Our target was a YCII-related domain-containing protein from Actinomycetes, possibly a single domain of it. The site combined helical surfaces, a loop and a neighboring strand, with charged side chains scattered among nonpolar ones.

Here is the target: MEFALLVFGQETDWDRMTPQEREERFTANRAYGRAMTEAGVRIVYGARLARPACAEHEERAGEGVREVGGLWIIDVPSEEEALSWARAMPLSDSGRVEVRRCDGPPRDRESARPPA

And here is the starting binder, a nanobody: QVQLVESGGGSVQAGGSLRLSCAASGTTSNIVRMGWFRQAPGKEREGVAALYIVIRGTYYADSVKGRFTVSLDNAKNTVYLQMNSLKPEDTALYYCAARVPRTTGGVVRLWGIYWGQGTQVTVSA

In silico complex, binder last:
Amino acid sequence: MEFALLVFGQETDWDRMTPQEREERFTANRAYGRAMTEAGVRIVYGARLARPACAEHEERAGEGVREVGGLWIIDVPSEEEALSWARAMPLSDSGRVEVRRCDGPPRDRESARPPA
Amino acid sequence: QVQLVESGGGSVQAGGSLRLSCAASGTTSNIVRMGWFRQAPGKEREGVAALYIVIRGTYYADSVKGRFTVSLDNAKNTVYLQMNSLKPEDTALYYCAARVPRTTGGVVRLWGIYWGQGTQVTVSA
């Protein structure tokens, strides 16, 4: 089954980070992806998402960051396994992960079909 | 509940080394991050080093990079802080901390934080 791991609040202060802090975040993301692939998890997609234009000048008061900043789509046997990987994510104190099952046909895992 | 017990503090001359230990007990399977903080007299508590358990990722304050190493013994649920090339500025009460997540409605975030009692490190010139 394919699950989306929607990542919030990890990079809300990206523009104020030092180059070293940014590199540490990239290293953590690569290590997370590597841990999943080493455990046999197929990573369908992973990306850091650009900030939406409306979020550039303020965060909403009292609610923290509402905009998704990162995305993983992973293929695991169950929601509990997807939640297990969400718990293993190297989250900052302001970060959170929302786990959503992909509600469409699964991606093809075999060779492409013969041409029509 | 998680209980943390630190050990290994003491006095050393500048340039010396110490190894701190933090043994975790209780419901330790939920711990996702362990780390070390320190507080010198008259200063705010600051993060020193952290380790994310599953990815084995290690992170350090700039002031200790290259001198301190954090590591984990999973079999003993114990995190270590190897402190080399110690300076008088490293004098502080050192605390171990552990973070546990909470899952609510399909959303995961860091929730609980557990602290040890602290172990004193004193570095004389």

Numbering runs sequentially along each chain, with no antibody scheme. Every structure and binding effect I describe was computed, not measured.

At the outset, the binder's CDR2 lay against the target's Ala28, Ala31, Tyr32 and Pro90, while CDR3 paired with the target strand at Val97 and Val99. A script chose the substitutions, and each variant was compared with the best design so far, the parent sequence.

## Positions 107 and 110

We began in CDR3 with V107T/L110V, which the calculation strongly disfavored. Thr107 still met the target's Arg96 and Glu98, and Val110 still met its Leu91. Elsewhere, the binder's Tyr52 lost a hydrogen bond to the Leu91 backbone. Such modest changes did not readily explain so large a drop.

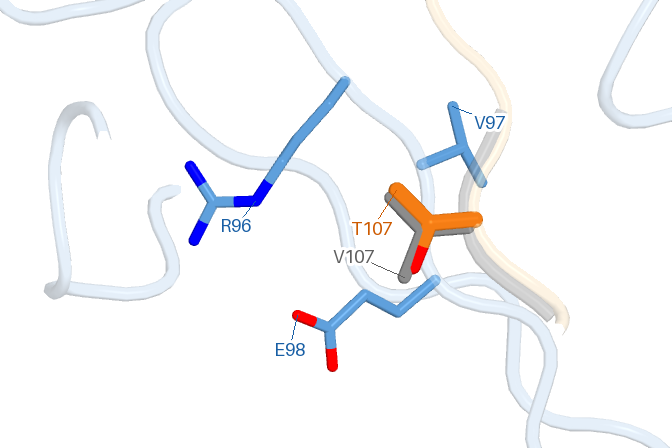
V107T beside target Arg96, Val97 and Glu98, with the old side chain gray, the new one orange and target residues blue. These views use one predicted model apiece and draw its polar contacts as dashes; the text goes by what most predictions agree on, which may be fewer bonds.

## Positions 57 and 106

G57A/G106L came out ahead in the prediction and became the parent sequence. In CDR2, Ala57 only grazed the target's Ala31. In CDR3, Leu106 kept glycine's backbone hydrogen bond to target Val99 and added side-chain contact with Glu79, Leu83 and Val99. Covering that partly nonpolar patch plausibly helped, though neither substitution was tested alone. The binder's Arg33 and Tyr52 also exchanged their bonds to target Asp93 and Leu91 for bonds to Glu24.

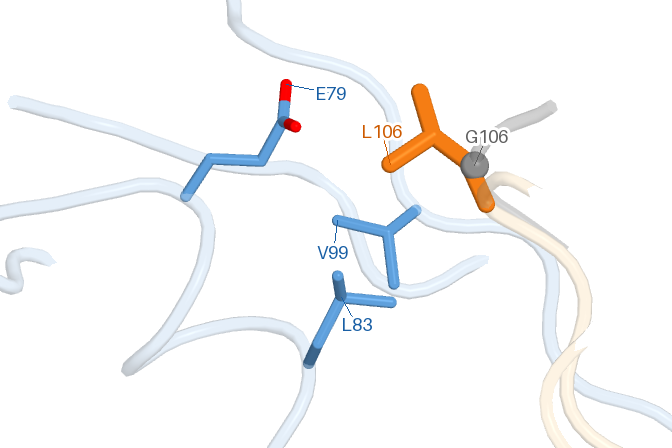
G106L with target Glu79, Leu83 and Val99.

## Positions 108 and 109

With V108L/R109Y, in CDR3, the prediction fell far behind. Leu108 kept valine's contacts with target Ala86, Arg87 and Val97, and Tyr109 removed a positive charge next to target Arg96. That sounds harmless, but the binder's Arg33 and Tyr52 lost their bonds to Glu24, with Arg33 returning to Asp93. The bulkier pair may have shifted how the nanobody sat.

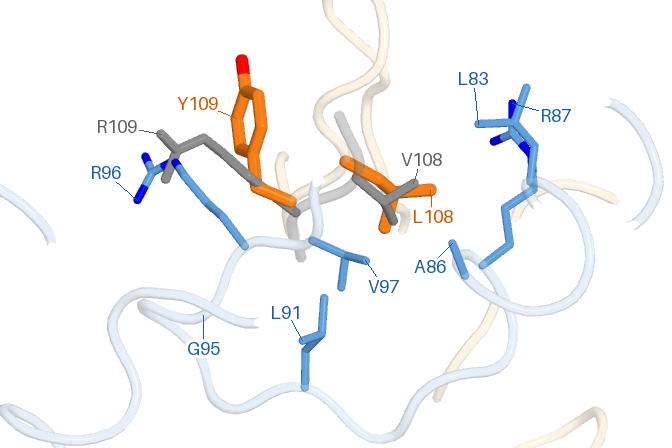
V108L/R109Y among target residues including Ala86, Arg87, Arg96 and Val97.

## Positions 33, 52 and 58

Next came R33F/Y52L/T58L, heavily disfavored by the calculation. In CDR1, Phe33 could not replace arginine's salt bridge to target Glu24. In CDR2, Leu52 lacked tyrosine's hydrogen bond to Glu24 and only skimmed Pro90, while Leu58 gave up a faint touch on target Thr27. Taking polar partners away from a carboxylate was a likely cost.

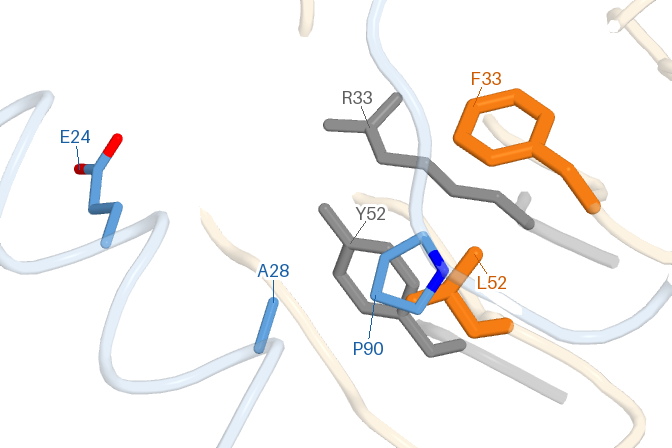
Y52L and R33F with target Glu24, Ala28 and Pro90.

## Positions 102 and 106

The CDR3 variant R102E/L106G finished far behind in the prediction. Neither arginine nor glutamate at 102 had a lasting partner on the target. Gly106 retained the backbone bond to target Val99 but surrendered leucine's packing against Glu79, Leu83 and Val99. That suggested the side chain mattered, although the charge reversal could have contributed.

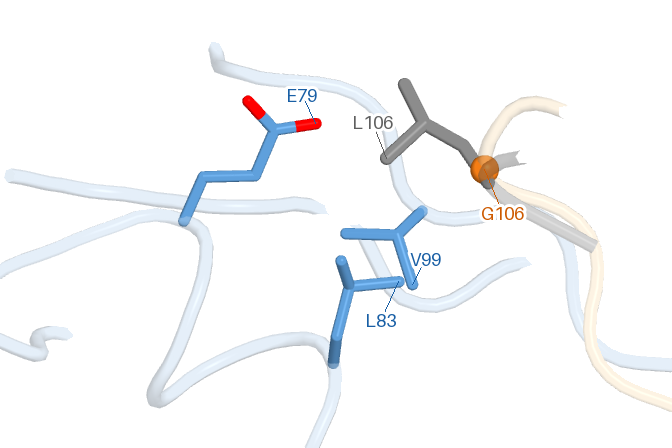
L106G with target Glu79, Leu83 and Val99.

## Positions 52 and 105

For Y52R/G105N, the calculation was again strongly unfavorable. You might expect an arginine in CDR2 to reach the target's Glu24, but Arg52 met only Pro90, abandoning tyrosine's contacts with Glu24 and Ala28. The binder's Arg33 lost its salt bridge too, and Asn105 in CDR3 lost glycine's light touch on target Leu83. Charge apparently could not stand in for the ring and hydroxyl.

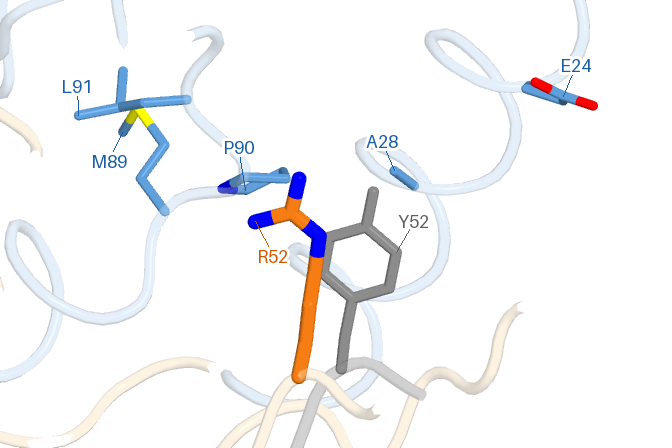
Y52R near target Glu24, Ala28 and Pro90.

## Positions 55 and 101

I55M/P101Q trailed the parent sequence by a wide predicted margin. Ile55 in CDR2 had nestled among the target's Ala28, Ala31, Tyr32, Ala35 and Pro90, whereas methionine missed the alanines. Gln101 in CDR3 added a hydrogen bond to the backbone of target Arg87, but the pair still lost. A branched side chain probably fitted the alanine-rich helix better than a flexible one.

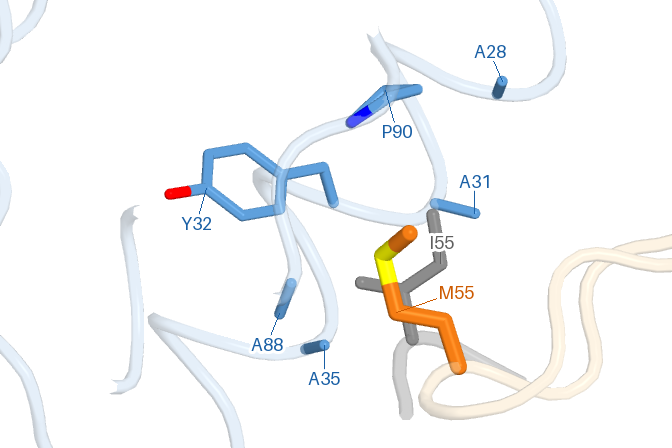
I55M with target Ala28, Ala31, Tyr32, Ala35 and Pro90.

## Positions 33 and 99

Then came R33G/R99S, and the calculation disfavored it sharply. Arg33 in CDR1 had paired with target Glu24, and Arg99 in CDR3 with target Asp93. Neither small replacement held a contact, and the binder's Tyr52 also let go of Glu24. These acidic spots seemed to need long, positive partners, though their shares could not be separated.

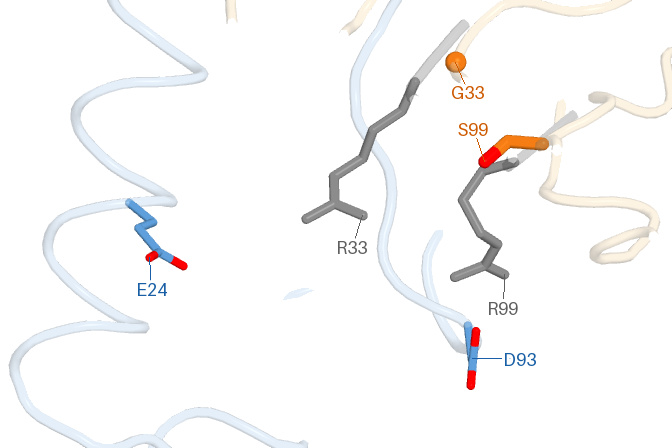
R33G/R99S with target Glu24 and Asp93.

## Positions 32 and 101

V32L/P101I was favored by the calculation and was carried forward. In CDR1, valine had only brushed target Arg87, while the longer Leu32 settled against Ala88. Ile101 in CDR3 leaned on Arg87, as proline had, and the binder's Ser29 and Asn30 gained hydrogen bonds to that arginine. Closer CDR1 engagement perhaps outweighed the loss of the Arg33 and Tyr52 bonds to target Glu24.

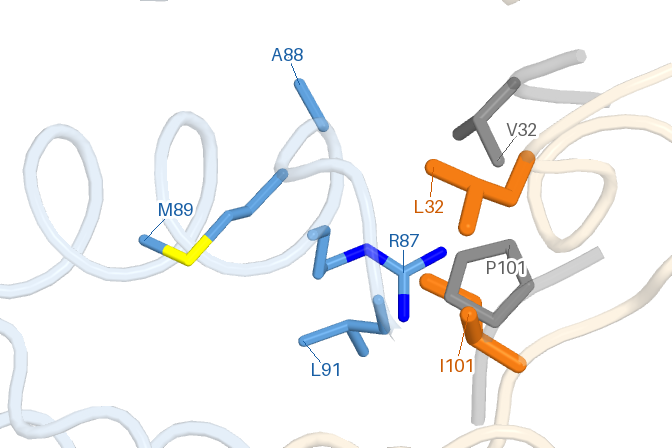
V32L/P101I with target Arg87, Ala88, Met89 and Leu91.

## Positions 29, 30 and 110

With S29T/N30D/L110V, the prediction moved ahead, giving us a new parent sequence. In CDR1, Thr29 kept serine's backbone bond to target Arg87, while Asp30 turned a neutral hydrogen bond with it into a salt bridge. In CDR3, Val110 stayed against target Leu91 and Asp93 and added a backbone bond to Gly95. The binder's Arg33 and Tyr52 also regained Glu24. L110V had appeared in the opening variant too, so its effect may depend on context, or its companions may have decided both outcomes.

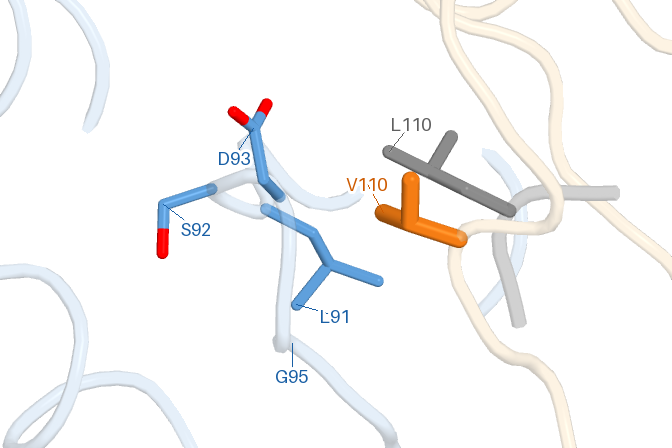
L110V with target Leu91, Ser92, Asp93 and Gly95.

## Positions 106 and 110

L106G/V110P, both in CDR3, came out behind in the prediction. Gly106 lost leucine's packing against target Glu79 and Val99. Proline has no backbone NH to donate, and Pro110 lost the bond to target Gly95 along with the Leu91 contact. Both changes plausibly loosened the loop's hold along the strand.

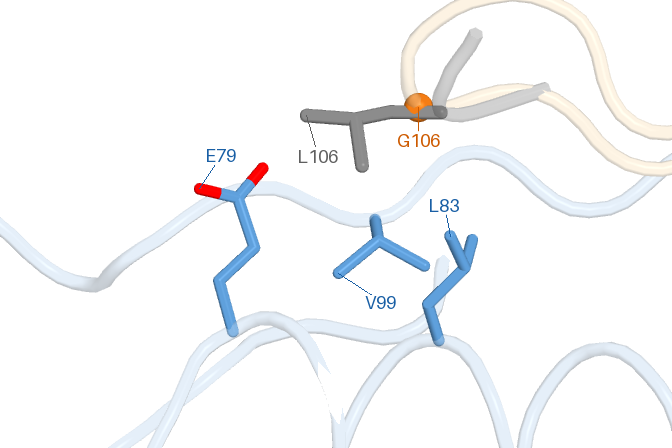
L106G against target Glu79, Leu83 and Val99.

## Positions 54 and 109

The calculation rated V54A/R109E about level, and the parent sequence stayed. Ala54 in CDR2 still touched target Ala88. Glu109 in CDR3 removed the like-charge pairing with target Arg96 and formed a salt bridge with target Arg66, while the binder's Val107 lost contact with Glu98. Attractive charge chemistry brought no net predicted gain in this pair.

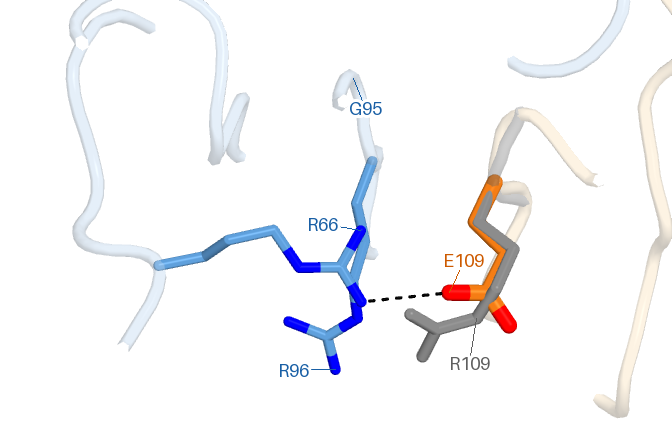
R109E with target Arg66, Gly95 and Arg96.

## Positions 32 and 106

L32F/L106I was disfavored by the calculation. Phe32 in CDR1 kept target Leu91 but lost Ala88. Ile106 in CDR3 held on to target Val99 and traded Glu79 for Glu98. The binder's Arg99, Thr103 and Val107 each lost a contact too. Both replacements were nonpolar, so shape was the likelier problem.

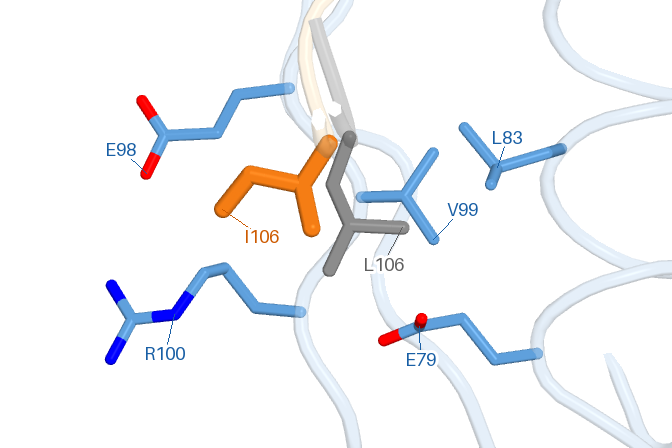
L106I near target Glu79, Leu83, Glu98 and Val99.

## Positions 32, 52 and 109

For L32I/Y52S/R109E, the prediction dropped far behind. Ile32 in CDR1 left target Ala88 and Leu91, merely grazing Arg87 and Met89. Ser52 in CDR2 lost all of tyrosine's contacts, and the binder's Arg33 lost its bridge to Glu24. Glu109 in CDR3 again reached target Arg66. Since it had been tolerated earlier, suspicion fell on the other substitutions.

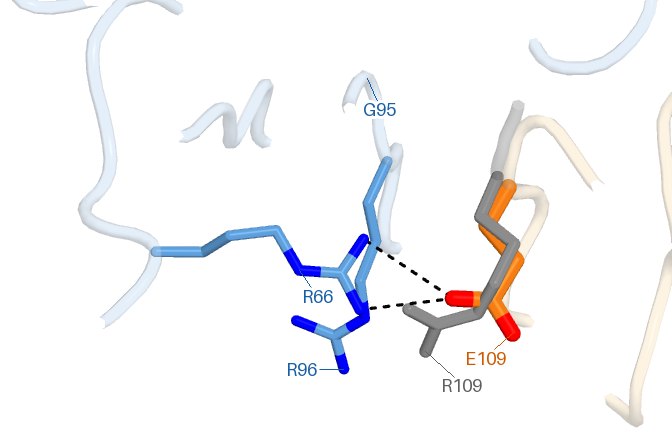
R109E beside target Arg66, Gly95 and Arg96.

## Positions 54, 57 and 110

V54W/A57V/V110W ended up behind in the prediction. In CDR2, Trp54 found no partner beyond target Ala88, while Val57 pressed more firmly on Ala31. Trp110 in CDR3 kept the bond to target Gly95 but lost Leu91, and the binder's Tyr52 came away from Glu24. The added bulk may have displaced useful contacts.

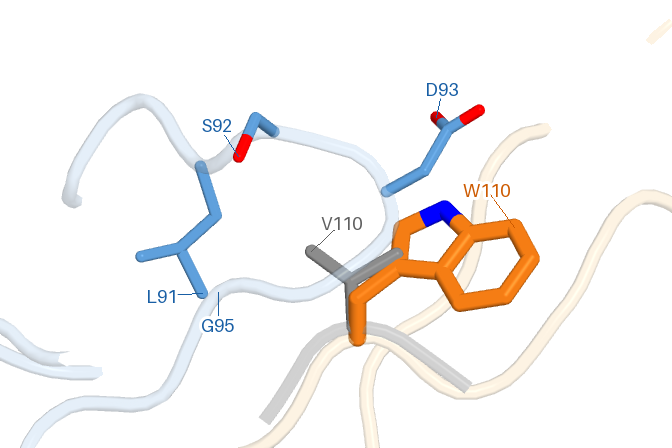
V110W with target Leu91, Ser92, Asp93 and Gly95.

## What the predictions favor

The best design carried S29T/N30D/V32L/G57A/P101I/G106L/L110V. It came out far ahead of the start in the prediction, with a confidently modelled interface.

Here is its sequence: QVQLVESGGGSVQAGGSLRLSCAASGTTTDILRMGWFRQAPGKEREGVAALYIVIRATYYADSVKGRFTVSLDNAKNTVYLQMNSLKPEDTALYYCAARVIRTTGLVVRVWGIYWGQGTQVTVSA

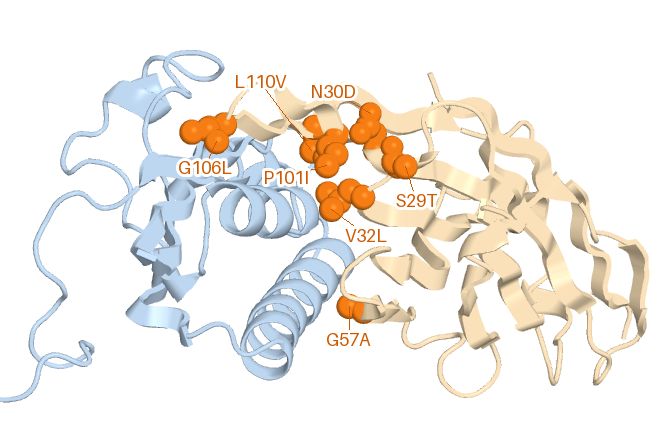
The whole final complex, with the target pale blue, the binder pale orange and side chains that differ from the start as orange spheres.

So what did this target want? Substitutions came in groups, so these preferences are inferences. Along the target's Gly95 to Val99, the predictions favored backbone pairing with CDR3, with leucine at binder position 106 and valines at 107, 108 and 110. They favored Leu32 against the target's Ala88 and Leu91, and the branched Ile55 against its alanine-rich helix.

Around those nonpolar contacts, they favored matched polar partners: the binder's Asp30 for target Arg87, with Ile101 alongside, Arg99 for target Asp93, and Arg33 and Tyr52 for target Glu24. Tyr52 also covered Pro90, and every variant that replaced it fell far behind.

The changes to avoid, by these predictions, were removing that tyrosine or those arginines, putting glycine or isoleucine at 106, reshaping Leu32 or Ile55, and placing proline or tryptophan at 110. Above all, the calculation favored side chains that fitted their patch, and extra bulk or an extra salt bridge was no guarantee of a predicted gain.